A histidine in an exposed loop, the residue that carries the phosphoryl group in HPr proteins, marks one edge of the binding site on this HPr family phosphocarrier protein from Labrys. The binder is a helical minibinder of 71 residues. Every structure and every change in binding described here comes from computation, not experiment.

Target sequence: MLDMDRTLTGKALLTNTIGLHARPSVKLTQLAKRFQSTIRLALEESGPWIDAKSPVKVMRARAPKGSMLYFNVSGPDDEAALAAILALIEDKFGEE

Starting binder sequence: SREEIEEMIKDIREAMKELFKKLEKLVKEIVEADNAGDKERSDRVAAEFEEIFEIYHKLLIRLEELEREMQ

Modelled complex:
């Protein structure tokens, strides 16, 4: 049974050279949009939380290399969504 | 005055709405260029996105300042 009040959390260190610029942000948001779950990210564990499916809002974070990105995921495919997002970041958005 | 601040907020929101539409269109163009393997077009559109985003971001900062003055 899906419990919409539960939130799966995770984090990933941003190690790609340019950080969250346009192309990484587009890749992140395009991947996030493939999932039904609500996916939010933040630069601090306490927030503020940003809709990870909005490339404009993700770009606002403009997190540099070395930033820790925190994720909150809620929905029917939450584990698959979180795993995919963390893998993309660990792979440096397939750009390095 | 409060009335002047409210008018400025309305104008900035309208401008941001148009820029947001442009930014979303640029995202689609980046994705299309990437799918076509057209790296030069993808890079050029990504650069345009960055330029438009800077304008949008400046307006967002200004909007947040004005909204604080209203509280």
């Amino acid at each position: 049974m899906l419990d919409m009040d539960r939130t799966l959390t995770g984090k990933a260190l941003l190690t790609n050279t340019i950080g969250l610029h346009a192309r990484p942000s587009v890749k992140l948001t395009q991947l996030a949009k493939r999932f039904q779950s609500t996916i939010r990210l933040a630069l601090e564990e306490s927030g503020p939380w940003i809709d990870a499916k909005s490339p404009v809002k993700v770009m606002r974070a403009r997190a540099p290399k070395g930033s820790m990105l925190y994720f909150n995921v809620s929905g029917p495919d939450d584990e698959a969504a979180l795993a995919a997002i963390l893998a993309l970041i660990e792979d440096k958005f397939g750009e390095e | 005055s409060r009335e002047e601040i409210e008018e400025m907020i309305k104008d900035i929101r309208e401008a941001m709405k148009e820029l947001f539409k442009k930014l979303e269109k640029l995202v689609k163009e980046i994705v299309e260029a990437d799918n076509a393997g057209d790296k030069e077009r993808s890079d050029r559109v990504a650069a345009e996105f960055e330029e438009i985003f800077e304008i949008y971001h400046k307006l967002l900062i200004r909007l947040e300042e004005l909204e604080r003055e209203m509280q």

That histidine is the target's His21. Nearby, the target's Ala22, Val26, Pro55, Val56 and Met59 form a nonpolar surface bordered by Arg23, Arg60 and Arg62. The binder lays two helices across it. Each design is built on the current lead, initially the starting sequence, and compared with it.

The first design changes Glu6 to Lys in helix 1 and Tyr56 to Asp in helix 2, and is predicted to be strongly deleterious. Glu6 has no lasting target contact, whereas the binder's Tyr56 rests on the target's Val56. The variant has no reliable binding pose. A carboxylate would suit that nonpolar neighbor poorly, though the mutations are not tested separately.

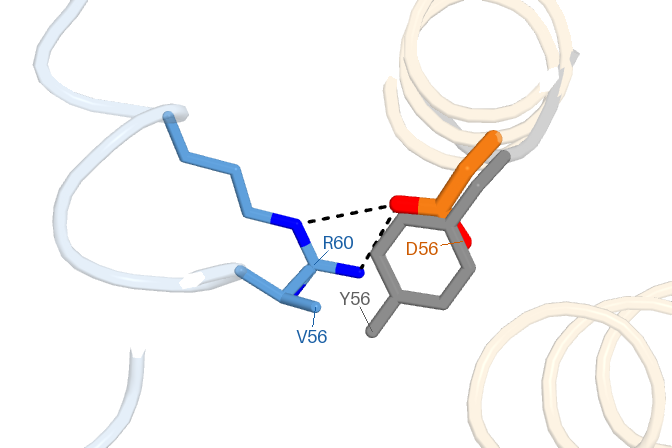
Tyr56 to Asp near the target's Val56 and Arg60, with the old side chain gray, the new one orange and target residues blue. Dashes in these pictures mark polar contacts in a single prediction; the text counts only contacts that most of the models share.

Changing Asp43 to Thr and Leu60 to Ala, both in helix 2, is predicted to be neutral. Asp43 gives up its salt bridge to the target's Arg23, and Ala60 only grazes the target's Arg60, against which the leucine packs. Neither contact seems essential here, and the lead stays.

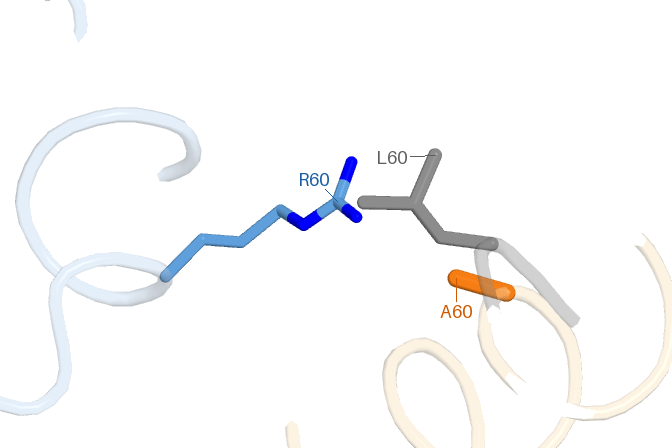
Leu60 to Ala beside the target's Arg60.

Val27 to Trp in helix 1, with Glu54 to Leu in helix 2, is expected to reduce affinity. The binder adopts a different pose. Where valine sits against the target's Val26 and Pro55, tryptophan meets Ala22 and Met59 and hydrogen-bonds to His21, while Leu54 lacks the salt bridge to Arg62. The indole may be too large for the original fit.

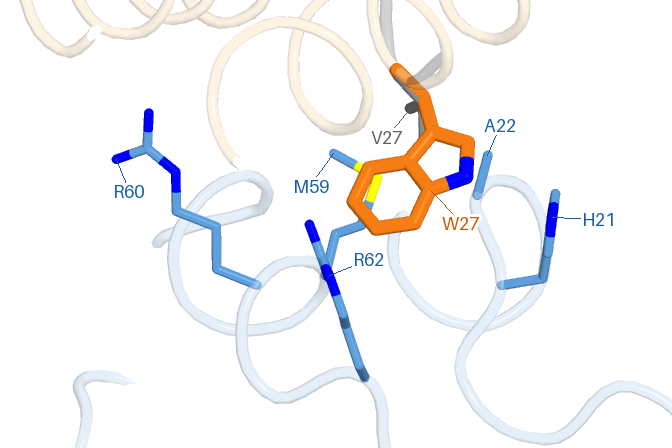
Val27 to Trp, with the old binder overlaid on the new pose, among the target's His21, Ala22, Met59, Arg60 and Arg62.

Glu54 to Asp alone is predicted to be neutral and is not kept. The shorter acid still pairs with the target's Arg62, probably because the long, flexible arginine can reach either carboxylate.

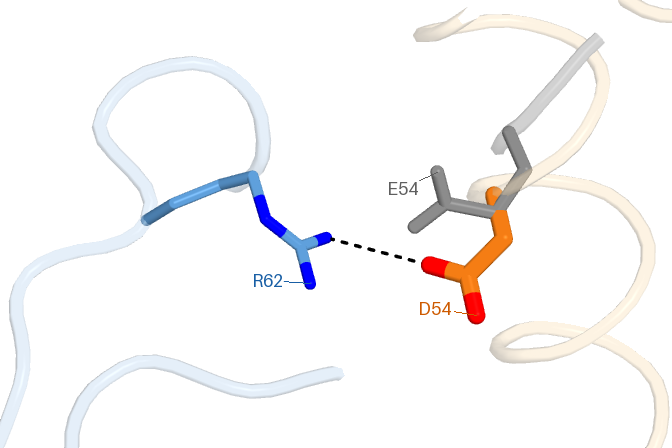
Glu54 to Asp beside the target's Arg62.

Next come Leu23 to Met in helix 1 and Val45 to Ala in helix 2, which together are expected to enhance affinity. Methionine lies against the target's Val56 just as leucine does, and position 45 has no steady target contact in either form. The flexible methionine might fit more closely, but the contacts do not explain the gain. This design becomes the current lead.

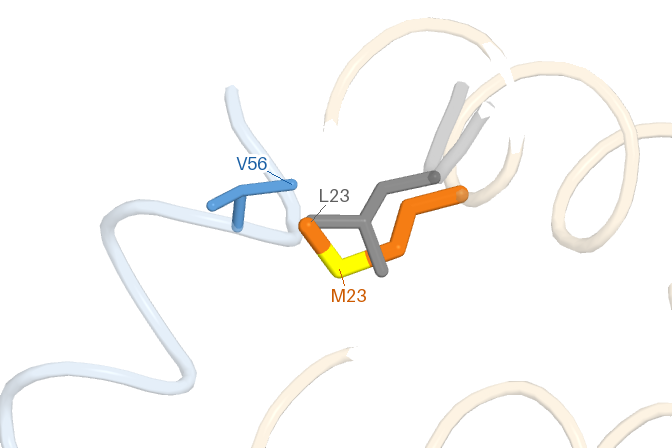
Leu23 to Met beside the target's Val56.

His57 to Tyr, in helix 2, is predicted to be beneficial. Both rings pack against the target's Arg62, and the larger tyrosine plausibly offers the arginine a broader face. Although the binder's Glu50 stops packing against Ala22, Tyr57 is carried into the lead.

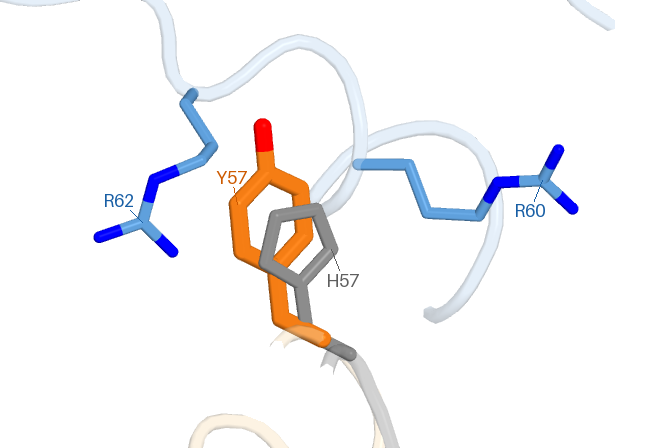
His57 to Tyr near the target's Arg60 and Arg62.

Trimming Val31 to Ala in helix 1 is expected to reduce affinity. Valine packs against the target's Gln30, which alanine no longer steadily reaches. The binder's Glu50 regains its packing on Ala22, but that apparently does not compensate, so Val31 stays.

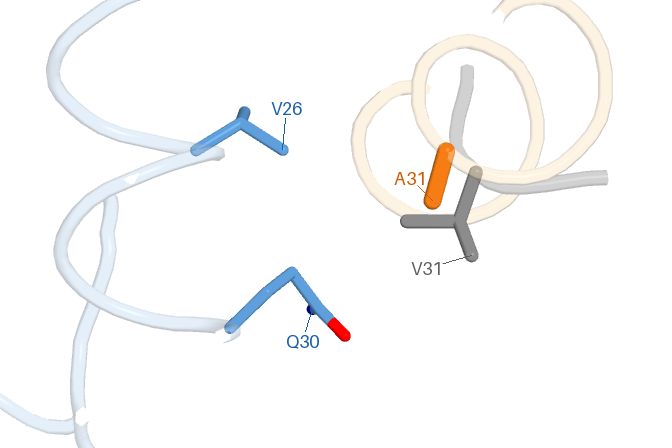
Val31 to Ala near the target's Val26 and Gln30.

Ala46 to Asn and Tyr56 to His, both in helix 2, are predicted to be deleterious as a pair. Asn46 packs against the target's Arg23, which alanine only brushes. His56 hydrogen-bonds to the target's Arg60 but lacks the tyrosine's packing on Val56 and Arg60, and the binder's Ile30 loses Val26. The lost packing may outweigh the new contacts, and the pair is set aside.

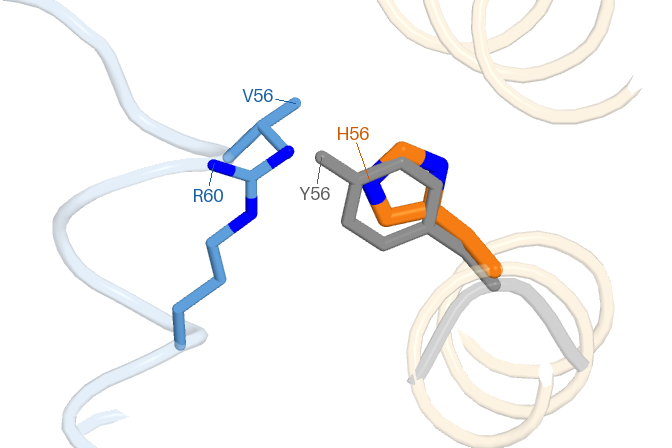
Tyr56 to His near the target's Val56 and Arg60.

A large drop in affinity is expected from Val27 to Leu alone. Valine nestles against the target's Val26 and Pro55, whereas the leucine variant cannot be placed with confidence. Since both are hydrophobic, size or shape is the likely cause: the space seems too tight for a longer side chain.

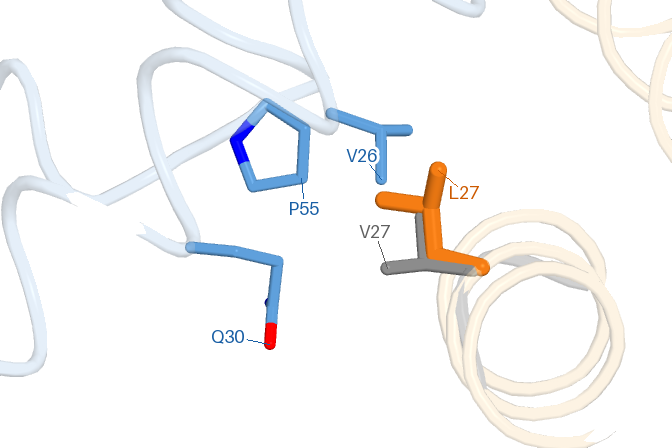
Val27 to Leu, with the variant overlaid on the earlier pose, near the target's Val26, Gln30 and Pro55.

Val27 to Ala, combined with Ala46 to Asn, is predicted to be beneficial. Ala27 keeps the contact with the target's Val26 but lets go of Pro55, while Asn46 packs on Arg23 and hydrogen-bonds to its backbone. The binder's Glu50 again packs on Ala22, and its Asp34 loses a salt bridge to Arg23. A smaller residue 27 may let the helices settle so that Asn46 reaches the backbone, though neither mutation is isolated. Both enter the current lead.

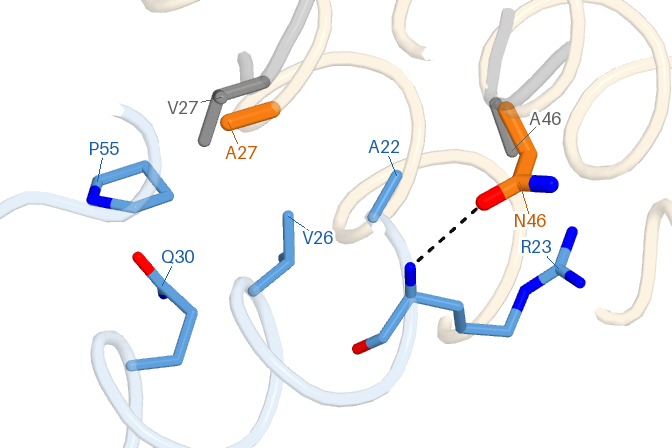
Val27 to Ala and Ala46 to Asn among the target's Ala22, Arg23, Val26, Gln30 and Pro55.

With Asp34 to Arg in helix 1 and Tyr56 to Leu, affinity is expected to fall sharply. No dependable pose emerges. In the lead, Asp34 just skims the target's Arg23, so an arginine there could bring like charges together. Tyr56 now hydrogen-bonds to the target's Arg60 as well as packing on it and Val56, a combination leucine cannot offer. Either mutation could be responsible.

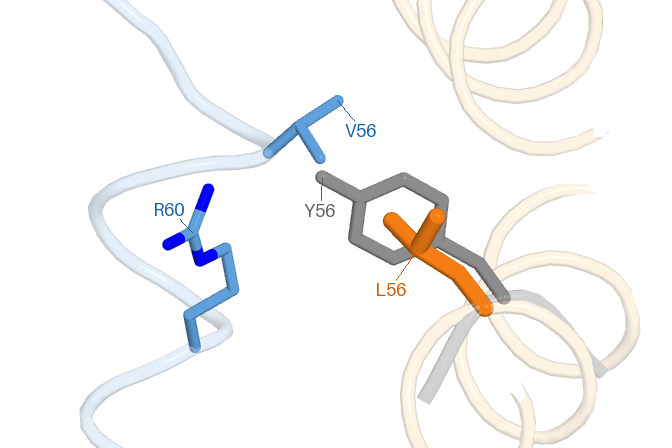
Tyr56 to Leu, with the variant overlaid on the earlier pose, near the target's Val56 and Arg60.

The helix 2 mutations Ser42 to Asp and Glu50 to Asp are predicted to be deleterious. Asp42 trades serine's hydrogen bonds with the target's Arg23 for a salt bridge. Asp50 still hydrogen-bonds to His21 and the Ala22 backbone, but no longer packs on Ala22. The shorter acid may fit less snugly, and the added salt bridge does not earn the pair a place in the lead.

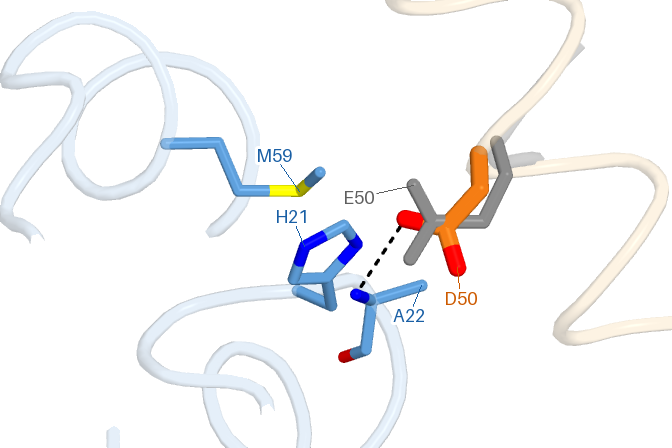
Glu50 to Asp near the target's His21, Ala22 and Met59.

Replacing Phe20 with Asp in helix 1 is expected to reduce affinity. The ring covers the target's Val56 and Lys57, while aspartate touches only Val56. Elsewhere the binder's Glu24 gains a salt bridge to Lys33, but its Glu50 loses the hydrogen bonds to His21 and Ala22. Phe20, which stays, may therefore help seat the whole binder.

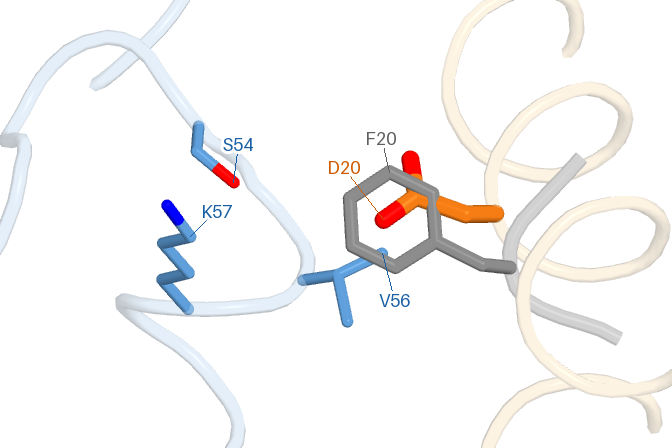
Phe20 to Asp near the target's Ser54, Val56 and Lys57.

Tyr56 to Phe with Leu60 to Ile is predicted to be highly deleterious. Phe56 keeps the target's Val56 but neither packs on nor hydrogen-bonds to Arg60, which Ile60 hardly reaches. The binder's Tyr57 also comes away from Arg62. Since an earlier design tolerates Ala60, the missing tyrosine hydroxyl is a reasonable suspect, though not a proven one.

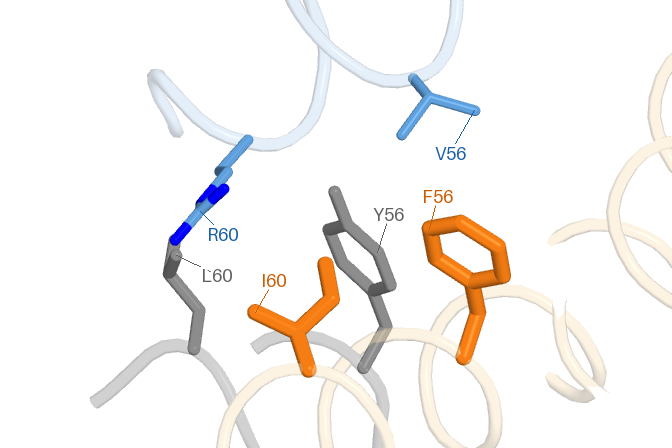
Tyr56 to Phe and Leu60 to Ile near the target's Val56 and Arg60.

Lower affinity is expected for Tyr57 to Arg together with Leu60 to Ser. Arg57 finds no steady partner where tyrosine leans on the target's Arg62, perhaps because the positive charges repel. Ser60 scarcely meets the target's Arg60, and the binder's Tyr56 stops packing there too. New salt bridges from helix 1 to the target's Lys27 and Lys33 do not appear to make up the loss, and the lead is unchanged.

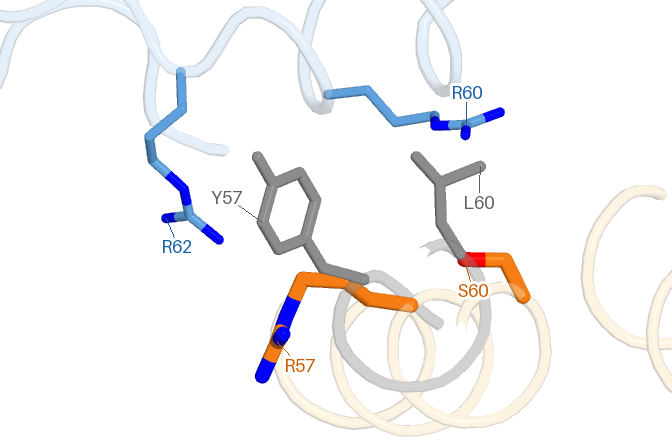
Tyr57 to Arg and Leu60 to Ser near the target's Arg60 and Arg62.

A design with Ile30 to Asp in helix 1 and Phe49 to Tyr in helix 2 is predicted to be severely deleterious. In the lead, Ile30 rests on the target's Val26, and Phe49 on Ala22 and Met59. The variant yields no trustworthy pose. Both mutations would bring polar groups onto nonpolar surface, where burying them is likely to be costly.

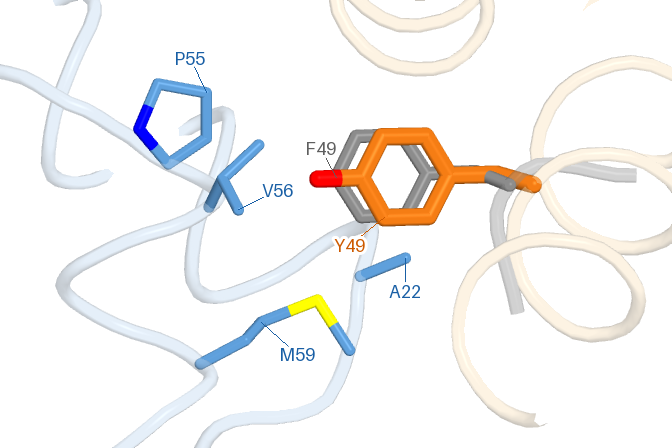
Phe49 to Tyr, with the variant overlaid on the earlier pose, near the target's Ala22, Pro55, Val56 and Met59.

Phe20 to Tyr and Ala27 to Lys are together expected to reduce affinity greatly. The binder's position becomes uncertain, so its contacts cannot be read. Tyr20 would add a hydroxyl near the target's Val56 and Lys57, and Lys27 would push a long, charged chain toward Val26. The latter fits the earlier signs of crowding at position 27, although Tyr20 may contribute.

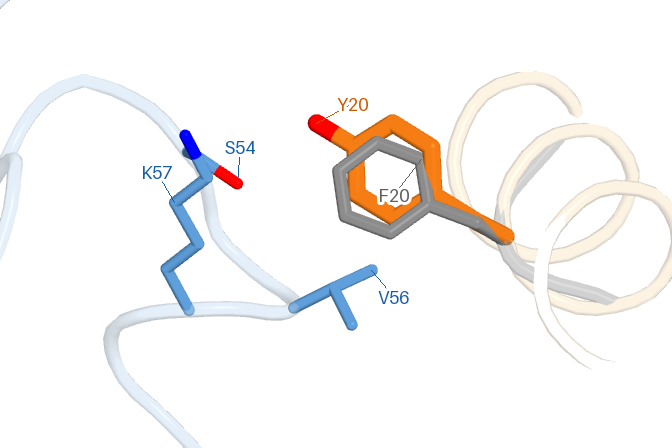
Phe20 to Tyr, with the variant overlaid on the earlier pose, near the target's Ser54, Val56 and Lys57.

Phe53 to Val, in helix 2, is predicted to be deleterious. Phenylalanine spans the target's Met59 and Arg60, whereas valine reaches only Met59. The binder's Glu54 also loses its salt bridge to Arg62, Tyr56 its packing on Arg60, and Glu50 its hydrogen bond to the Ala22 backbone. The ring seems to support its neighbors' contacts and is retained.

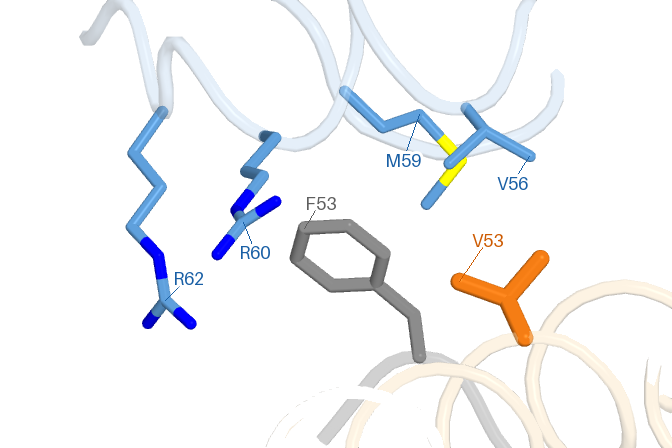
Phe53 to Val among the target's Val56, Met59, Arg60 and Arg62.

The best design overall carries Leu23 to Met, Val27 to Ala, Val45 to Ala, Ala46 to Asn and His57 to Tyr. Its interface is modelled with confidence, and its predicted affinity is much higher than that of the starting binder.

Final binder sequence: SREEIEEMIKDIREAMKELFKKMEKLAKEIVEADNAGDKERSDRANAEFEEIFEIYYKLLIRLEELEREMQ

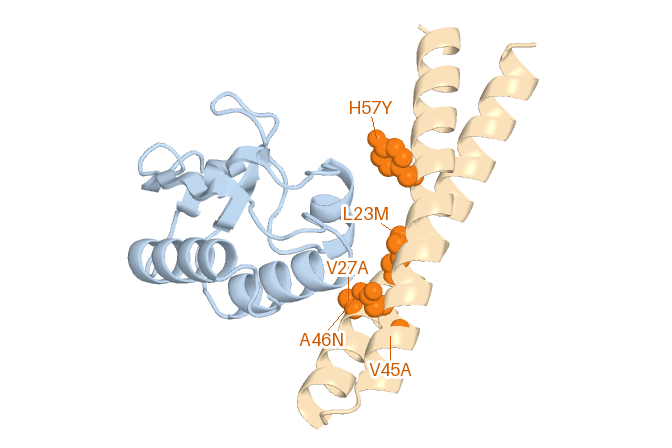
The whole final complex, with the target pale blue, the binder pale orange and the side chains that differ from the start as orange spheres.

Against this target, the predictions favor nonpolar side chains over the central surface: the binder's Phe20 and Met23 on Val56, Ile30 on Val26, Val31 on Gln30, Phe49 on Ala22 and Met59, and Phe53 across Met59 and Arg60. Binder position 27 does best when small, as alanine or valine. Around the rim, they favor tyrosines at binder positions 56 and 57 against the target's Arg60 and Arg62, Ser42 and Asn46 hydrogen-bonding to Arg23, and Glu50 engaging His21 and Ala22. Either acid serves at binder position 54, and positions 43 and 60 appear more forgiving.

The predictions argue against bulk at binder position 27, charges on the nonpolar surface, shrinking Val31 or Phe53, and probably positive charges facing the target's arginines. Every design that replaces the binder's Tyr56 fares worse, although each also carries another mutation. Even on this arginine-rich site, extra salt bridges are not predicted to make up for lost packing.